Changes to a minibinder against a Cutibacterium flavin reductase-like protein

The target was a flavin reductase-like protein from Cutibacterium.

Target sequence: MSHDVRASGGPPVGGELPIDAQPSLGHAQQLKAQLATAFRHHPAGAAIITVNGANGPEGLTASSLISVAVEPAIIVFSAGRTTSTSRQLTRGGRVIVHMLNADAEELANVFACPGADHYAGVRWQMSSEGAPELDVSGPHLHGWVRDVMDAGPSAVWAVQIDRIDLGDRDSDALVYLERRWRHLRR

Starting binder sequence: GRKKVIFKVKDRKEFSKFVSEFMEMEEYELLEVNPESLGKTPDGYELKVSGEEISEEMLKLIEKYKI

The two are predicted to dock like this:
Amino acid sequence: MSHDVRASGGPPVGGELPIDAQPSLGHAQQLKAQLATAFRHHPAGAAIITVNGANGPEGLTASSLISVAVEPAIIVFSAGRTTSTSRQLTRGGRVIVHMLNADAEELANVFACPGADHYAGVRWQMSSEGAPELDVSGPHLHGWVRDVMDAGPSAVWAVQIDRIDLGDRDSDALVYLERRWRHLRR
Amino acid sequence: GRKKVIFKVKDRKEFSKFVSEFMEMEEYELLEVNPESLGKTPDGYELKVSGEEISEEMLKLIEKYKI
């Protein structure tokens, strides 16, 4: 599982399914389709999570960002767990969560594709804490991976935030809804 | 078995547009197909789309962007 936007809104994928000689949809296959349909109607924001990996800066796009505590400040996100980036998101590691505005839609698409040359065409610098910081508008939440929970083909990361640069919020919000990026006026 | 199509798109802008349209596909939403970048080459960006089946609609999308 390598598609983080999908992982925030889509179901886990389970085991063996009926063969083509059995045209009816089994219970597990029906549940998968129904869950995907339900989350298609649930609007989600977008974030890019960055981390310094063994071979340089890495990152992924997620649409599952949730604030879960304010003191200590803790957020969570989900993503597929088999990508190079996901393997770098380890307990204690530094990360930056970039909450995206509509002007970052193209970048969101690039970071949503594993293996892409993510950092070509965007300005960035290493933060003083050791995570790649993208030059994109919107809040930049600096923190460290507090915990990682197994979720089948995905994982859920809890990040404790220790510094925030709020940035400029004048741009339209970037929303994923009905399988499309939407620009929502503020 | 598992199917795959490997192709190139012209540049980073076309790559982004392809991913956006790919993410609009029902097969993507149902986790039936996956994209992966295989890297930049001198003449474009190389992509792989893989899944148990690859629909005619997906092949048309690939043809729209491939060079």

All structures and binding outcomes here were predicted by computer, and none was measured.

The first mutant of the binder was E29Q/E36N. E29, in helix 2, lay against target A36 and formed salt bridges with R40 and R179, while E36, in strand 2, only grazed target C113 and P114. The mutant was inferior by the score, and the starting design remained the reference. No reliable pose emerged. Removing the charge that faced the arginines was a likely cause, though the changes were not tested separately.

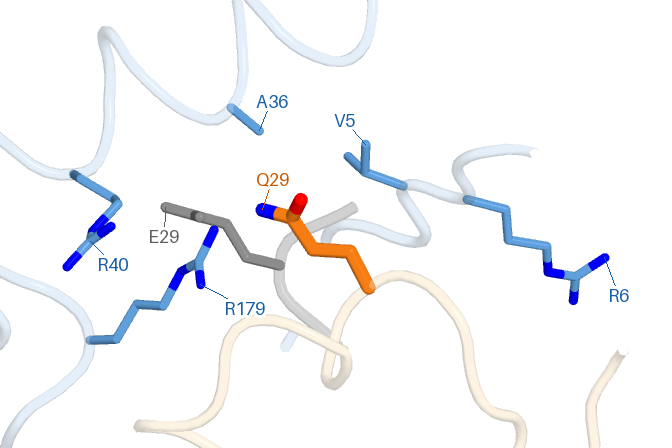
E29Q near target A36, R40 and R179, with the old side chain gray, the new one orange and target residues blue. These views use one predicted model apiece and draw its polar contacts as dashes; the text goes by what most predictions agree on, which may be fewer bonds.

In F15L/P42E, the helix 1 residue F15 had rested on target V110, C113 and A116, and loop residue P42 had no consistent partner. The modelled interface improved, and this mutant became the reference. L15 kept only V110, and E42 stayed free, but binder V19 now reached target C113 and binder Y45 reached target D117. The smaller leucine may have let the binder settle closer.

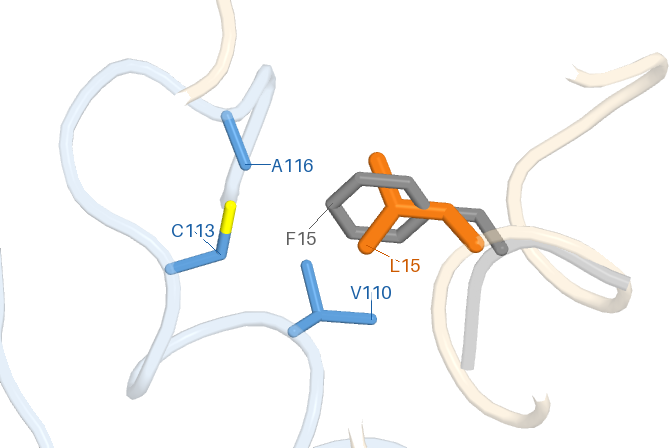
F15L beside target V110, C113 and A116.

R12V/M23Q altered helix 1. R12 had touched target V110 and A120 and hydrogen-bonded to the backbone of D117, H118 and A120. M23 had lain against target Y176 and W181, its backbone bonding to Y176. The predicted loss was large. The binder could not be placed with confidence, perhaps because polar glutamine suited the aromatic patch poorly, or because branched valine weakened the helix.

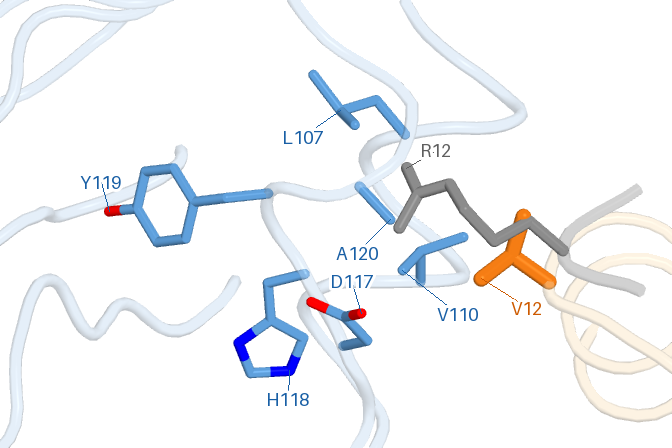
R12V with target V110 and the loop from D117 to A120.

Next came S16Y/M23Y. S16, in helix 1, had hydrogen-bonded to target N109 and the backbone of E106, and M23 had met target Y176 and W181. By the score this mutant was far inferior. Its pose was too uncertain to assign contacts. Either bulky ring could have crowded a site that had accommodated a small or flexible side chain.

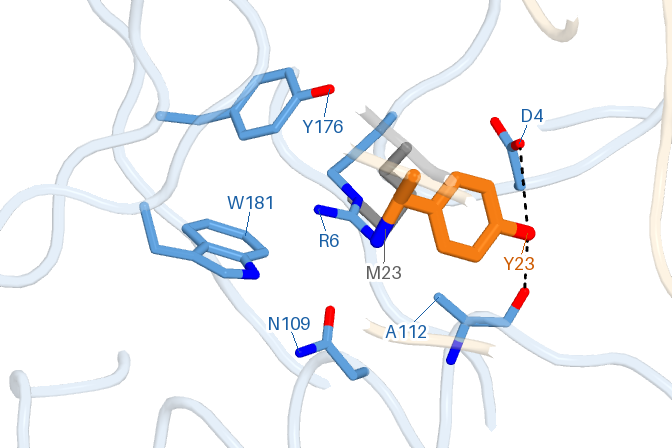
M23Y among target N109, A112, Y176 and W181.

K13M/E24L removed two charges from helix 1. K13 had only brushed target E106, whereas E24 had formed a salt bridge with target R180. The modelled interface deteriorated sharply, leaving no dependable pose. Leucine's inability to pair with R180 seemed the likelier reason.

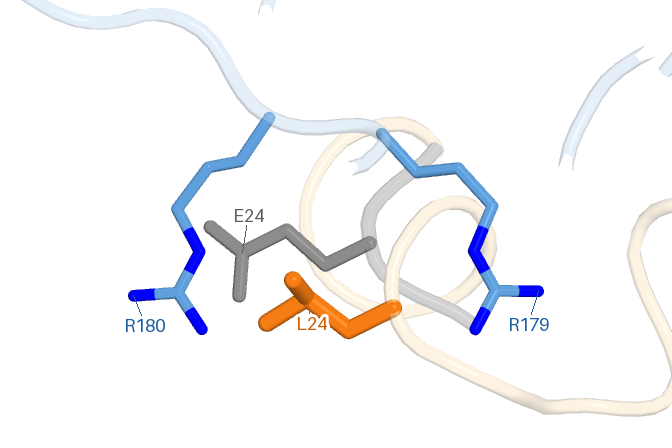
E24L next to target R179 and R180.

L31G/E52D changed two loop residues, neither in lasting contact with the target in the reference. The result was a large predicted gain, and both changes joined the reference. G31 and D52 made no lasting contact either. Elsewhere, binder R12 reached target G121, L15 reached target A116, and E26 formed a salt bridge with target R40. Glycine may have relaxed the loop after helix 2, but contacts at the changed positions did not explain the gain.

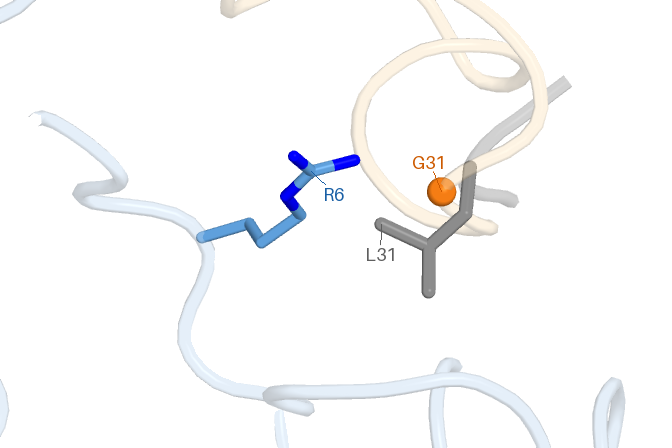
L31G shown with target R6.

In E29D/Y45R, the original E29 had engaged target A36, R40 and R179, and Y45, in strand 3, had leaned on and hydrogen-bonded to target D117. A large predicted loss followed. The pose shifted, and D29 kept the R40 salt bridge but merely touched R179, while R45 found no steady partner. Binder R12, S16 and E26 also lost interactions. Aspartate was probably too short to bridge both arginines, and losing the tyrosine may have added to the cost.

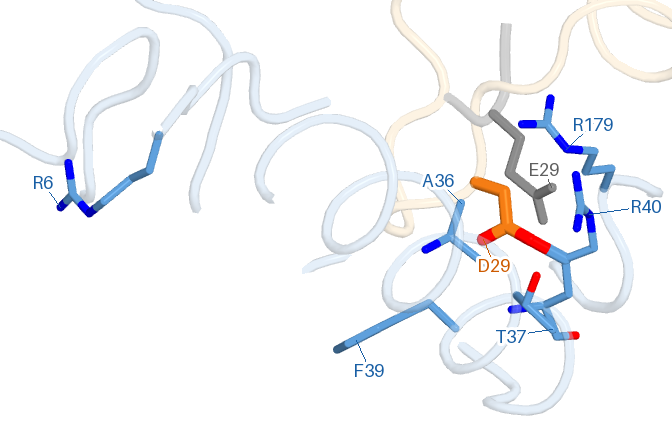
E29D with target A36, R40 and R179.

R12G/M25Q replaced R12, which had touched target V110, A120 and G121 and bonded to the backbone of D117 and H118, and loop residue M25, which had skimmed target R179. The score was essentially unchanged, so the reference was kept. G12 only grazed V110, and Q25 remained marginal at R179. The arginine's extensive contacts apparently mattered little, unless Q25 compensated. This cast more suspicion on M23Q, or on valine itself, in R12V/M23Q.

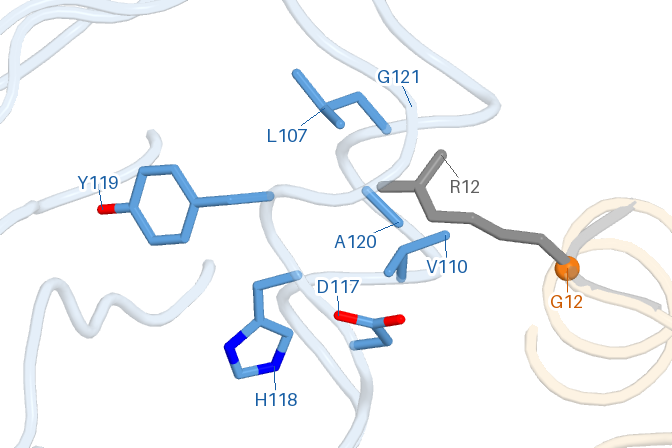
R12G with target V110 and the loop from D117 to G121.

P35I/S37N lay in strand 2. P35 had lightly touched target C113 and P114, and S37 had rested on target G115 and A116, with a backbone-to-backbone hydrogen bond to P114. The mutant scored about level with the reference and was not adopted. I35 settled against C113, and N37 made backbone bonds to both P114 and A116. Binder R12 exchanged its G121 contact for a bond to A120, while L15 lost target A116 and E26 lost target R40. These gains and losses may have cancelled.

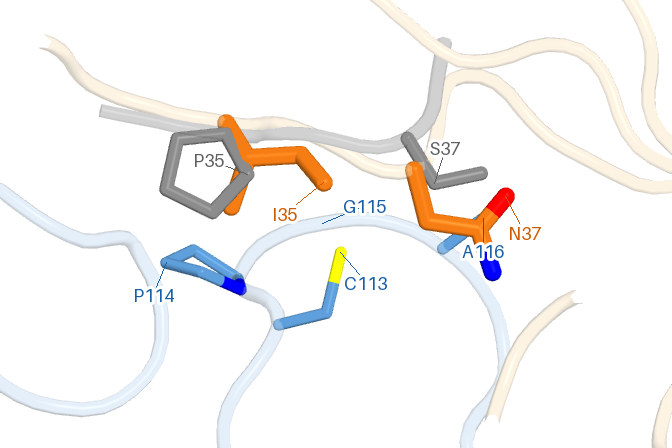
S37N and P35I along target C113, P114, G115 and A116.

E24D/Y28A shortened two side chains. E24 had paired with target R180 and bonded through its backbone to R179, while Y28, in helix 2, had been at the fringe of target H3 and Y176. The modelled interface deteriorated greatly, and no trustworthy pose remained. Aspartate may have lacked the reach for R180, although the missing tyrosine could also have unsettled helix 2.

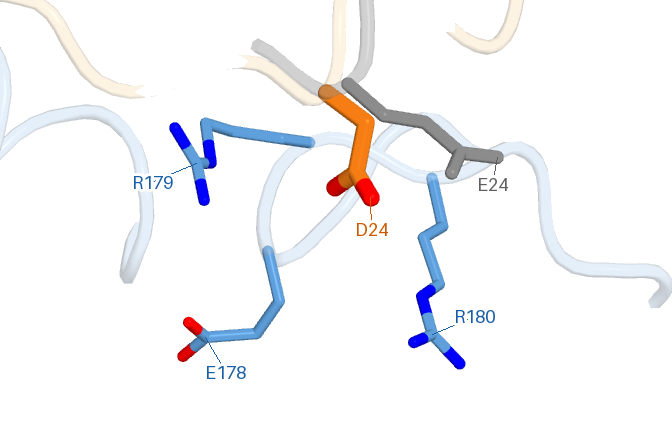
E24D near target E178, R179 and R180.

For V19E/E26D, V19 in helix 1 had sat against target N109 and C113, and E26 in helix 2 had paired with target R40. This mutant proved far inferior by the score. With its placement uncertain, the reason could only be inferred: burying a charge where valine had fitted was probably costly.

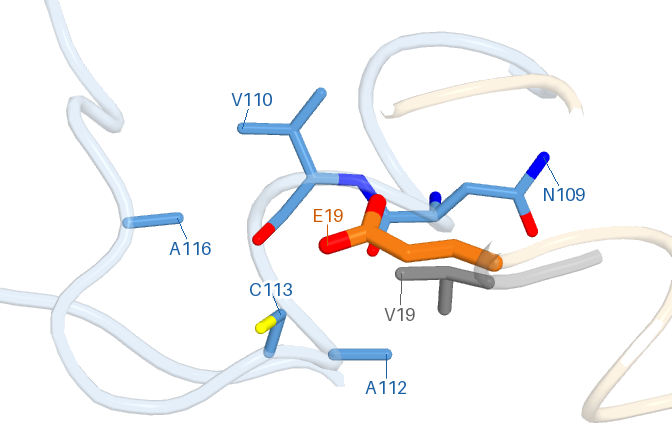
V19E laid onto the reference pose, near target N109, V110 and C113.

S16Q/L30Q replaced S16, which had hydrogen-bonded to target E106 and N109, and L30, which had leaned on target K32 from helix 2. The prediction showed a large loss. Q16 still touched E106 and bonded to N109, but the hydrogen bonds involving backbone atoms disappeared. Q30 only skimmed target K32, A33 and A36. As with S16Y, a larger residue may have hindered close approach, and the leucine's nonpolar contact was also gone.

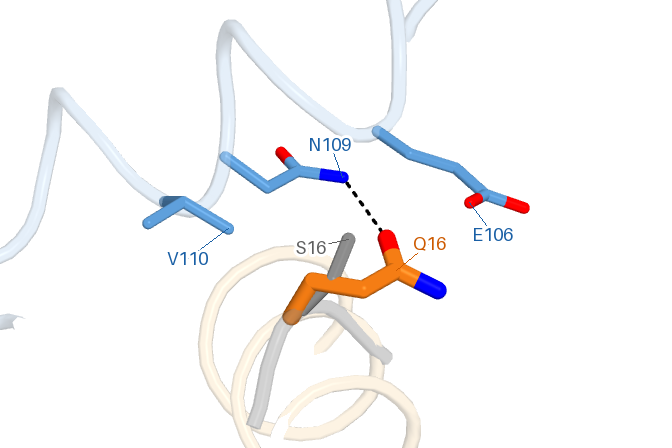
S16Q facing target E106, N109 and V110.

E26P/E32L changed E26, which had formed a salt bridge with target R40, and loop residue E32, which had formed one with target K32. The modelled interface deteriorated markedly. P26 only brushed target R179, and L32 had no stable partner. Binder L30 gained a backbone bond to target K32, but L15, E29 and Y45 each lost an interaction. Lost charge pairing and proline's strain on helix 2 were both plausible causes.

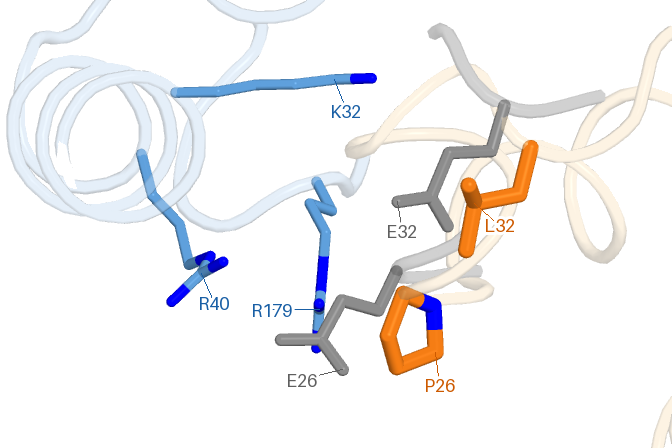
E26P and E32L with target K32, R40 and R179.

In V19S/M23W, V19 had contacted target N109 and C113, and M23 had rested on target W181 with its backbone bonded to Y176. The score placed the mutant far below the reference. No pose was well defined. Serine probably offered too little nonpolar surface, and tryptophan, like tyrosine earlier, may have been too bulky at position 23.

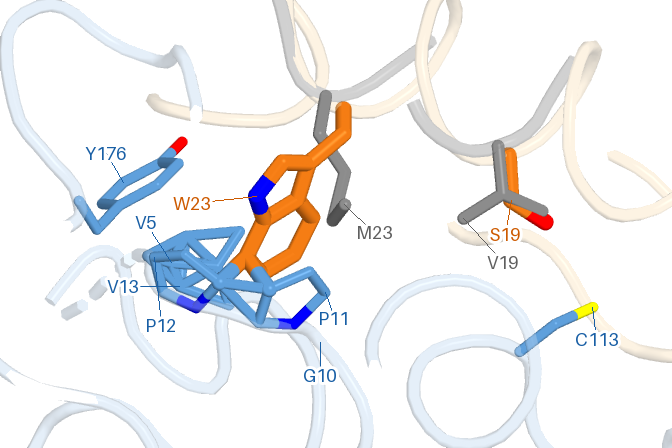
M23W and V19S with target V5, V13, C113 and Y176.

V19K/E24Y replaced the valine beside target N109 and C113 and the glutamate paired with target R180. The predicted loss was again large, and the binder's position was unresolved. Lysine likely brought charge and length into a snug site, while tyrosine could not replace the salt bridge.

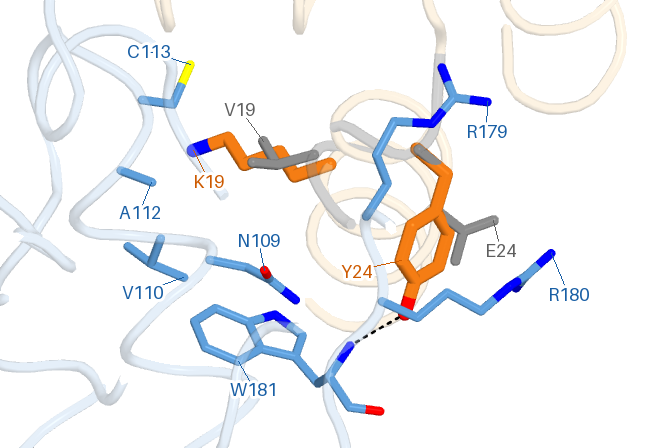
E24Y and V19K with target N109, C113, R179 and R180.

E26P/K40A changed E26, the partner of target R40, and binder K40, which had grazed target D117 from strand 2. The mutant was inferior by the score. P26 made only slight contact with target R179, and A40 made none consistently. Binder R12 traded target G121 for a bond to A120, L15 lost target A116, and Y45 lost its bond to target D117. Since the E26 salt bridge had vanished in P35I/S37N without net cost, proline itself may have been the problem. The larger loss with E26P/E32L hinted that E32 mattered more than K40.

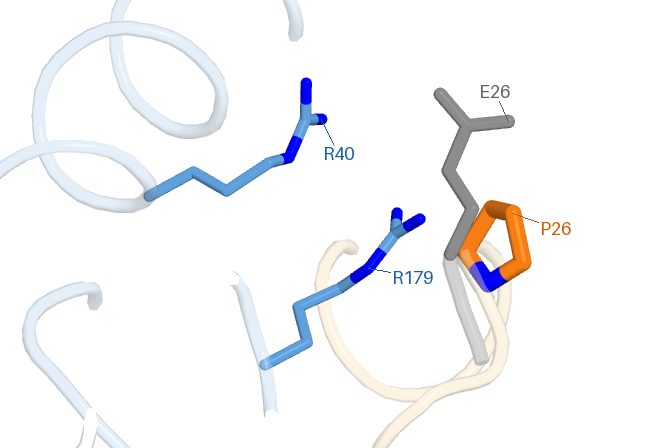
E26P beside target R40 and R179.

The best design overall was F15L/L31G/P42E/E52D. It was far superior to the start by the score, and its interface was predicted with confidence.

Final binder sequence: GRKKVIFKVKDRKELSKFVSEFMEMEEYELGEVNPESLGKTEDGYELKVSGDEISEEMLKLIEKYKI

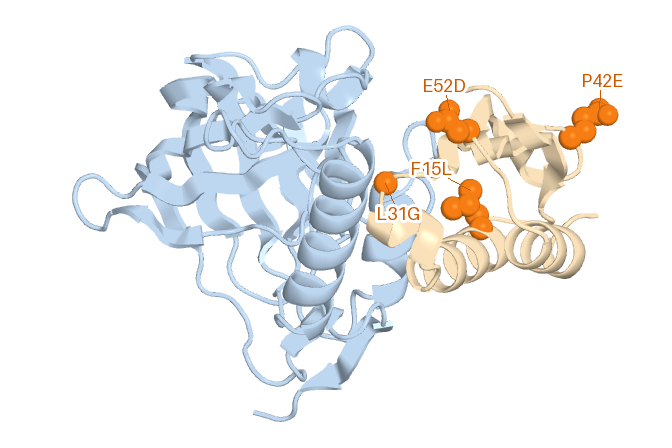
The final complex, with the target pale blue, the binder pale orange and side chains that differ from the start as orange spheres.

Because changes came in pairs, the preferences at single positions remained inferences. Along binder helix 1, the predictions favored modest side chains: leucine at 15 against target V110 and A116, a small hydrogen-bonding serine at 16 against E106 and N109, nonpolar valine at 19 against N109 and C113, and flexible methionine at 23 against W181. They also favored glutamates facing the target's basic residues, with binder E24 at R180, E29 at R40 and R179, E32 at K32 and, less clearly, E26 at R40. Binder L30 on target K32, Y45 on target D117 and the backbone of position 37 on target P114 completed the interface.

The predictions disfavored mutants with bulk at 16, polar or charged residues at 19, aromatics or glutamine at 23, shortened or neutralized acids at 24 and 29, or proline at 26. Contacts alone were an imperfect guide: well-connected R12 appeared dispensable, while the largest predicted gain came from a pair of loop changes with no steady target contact.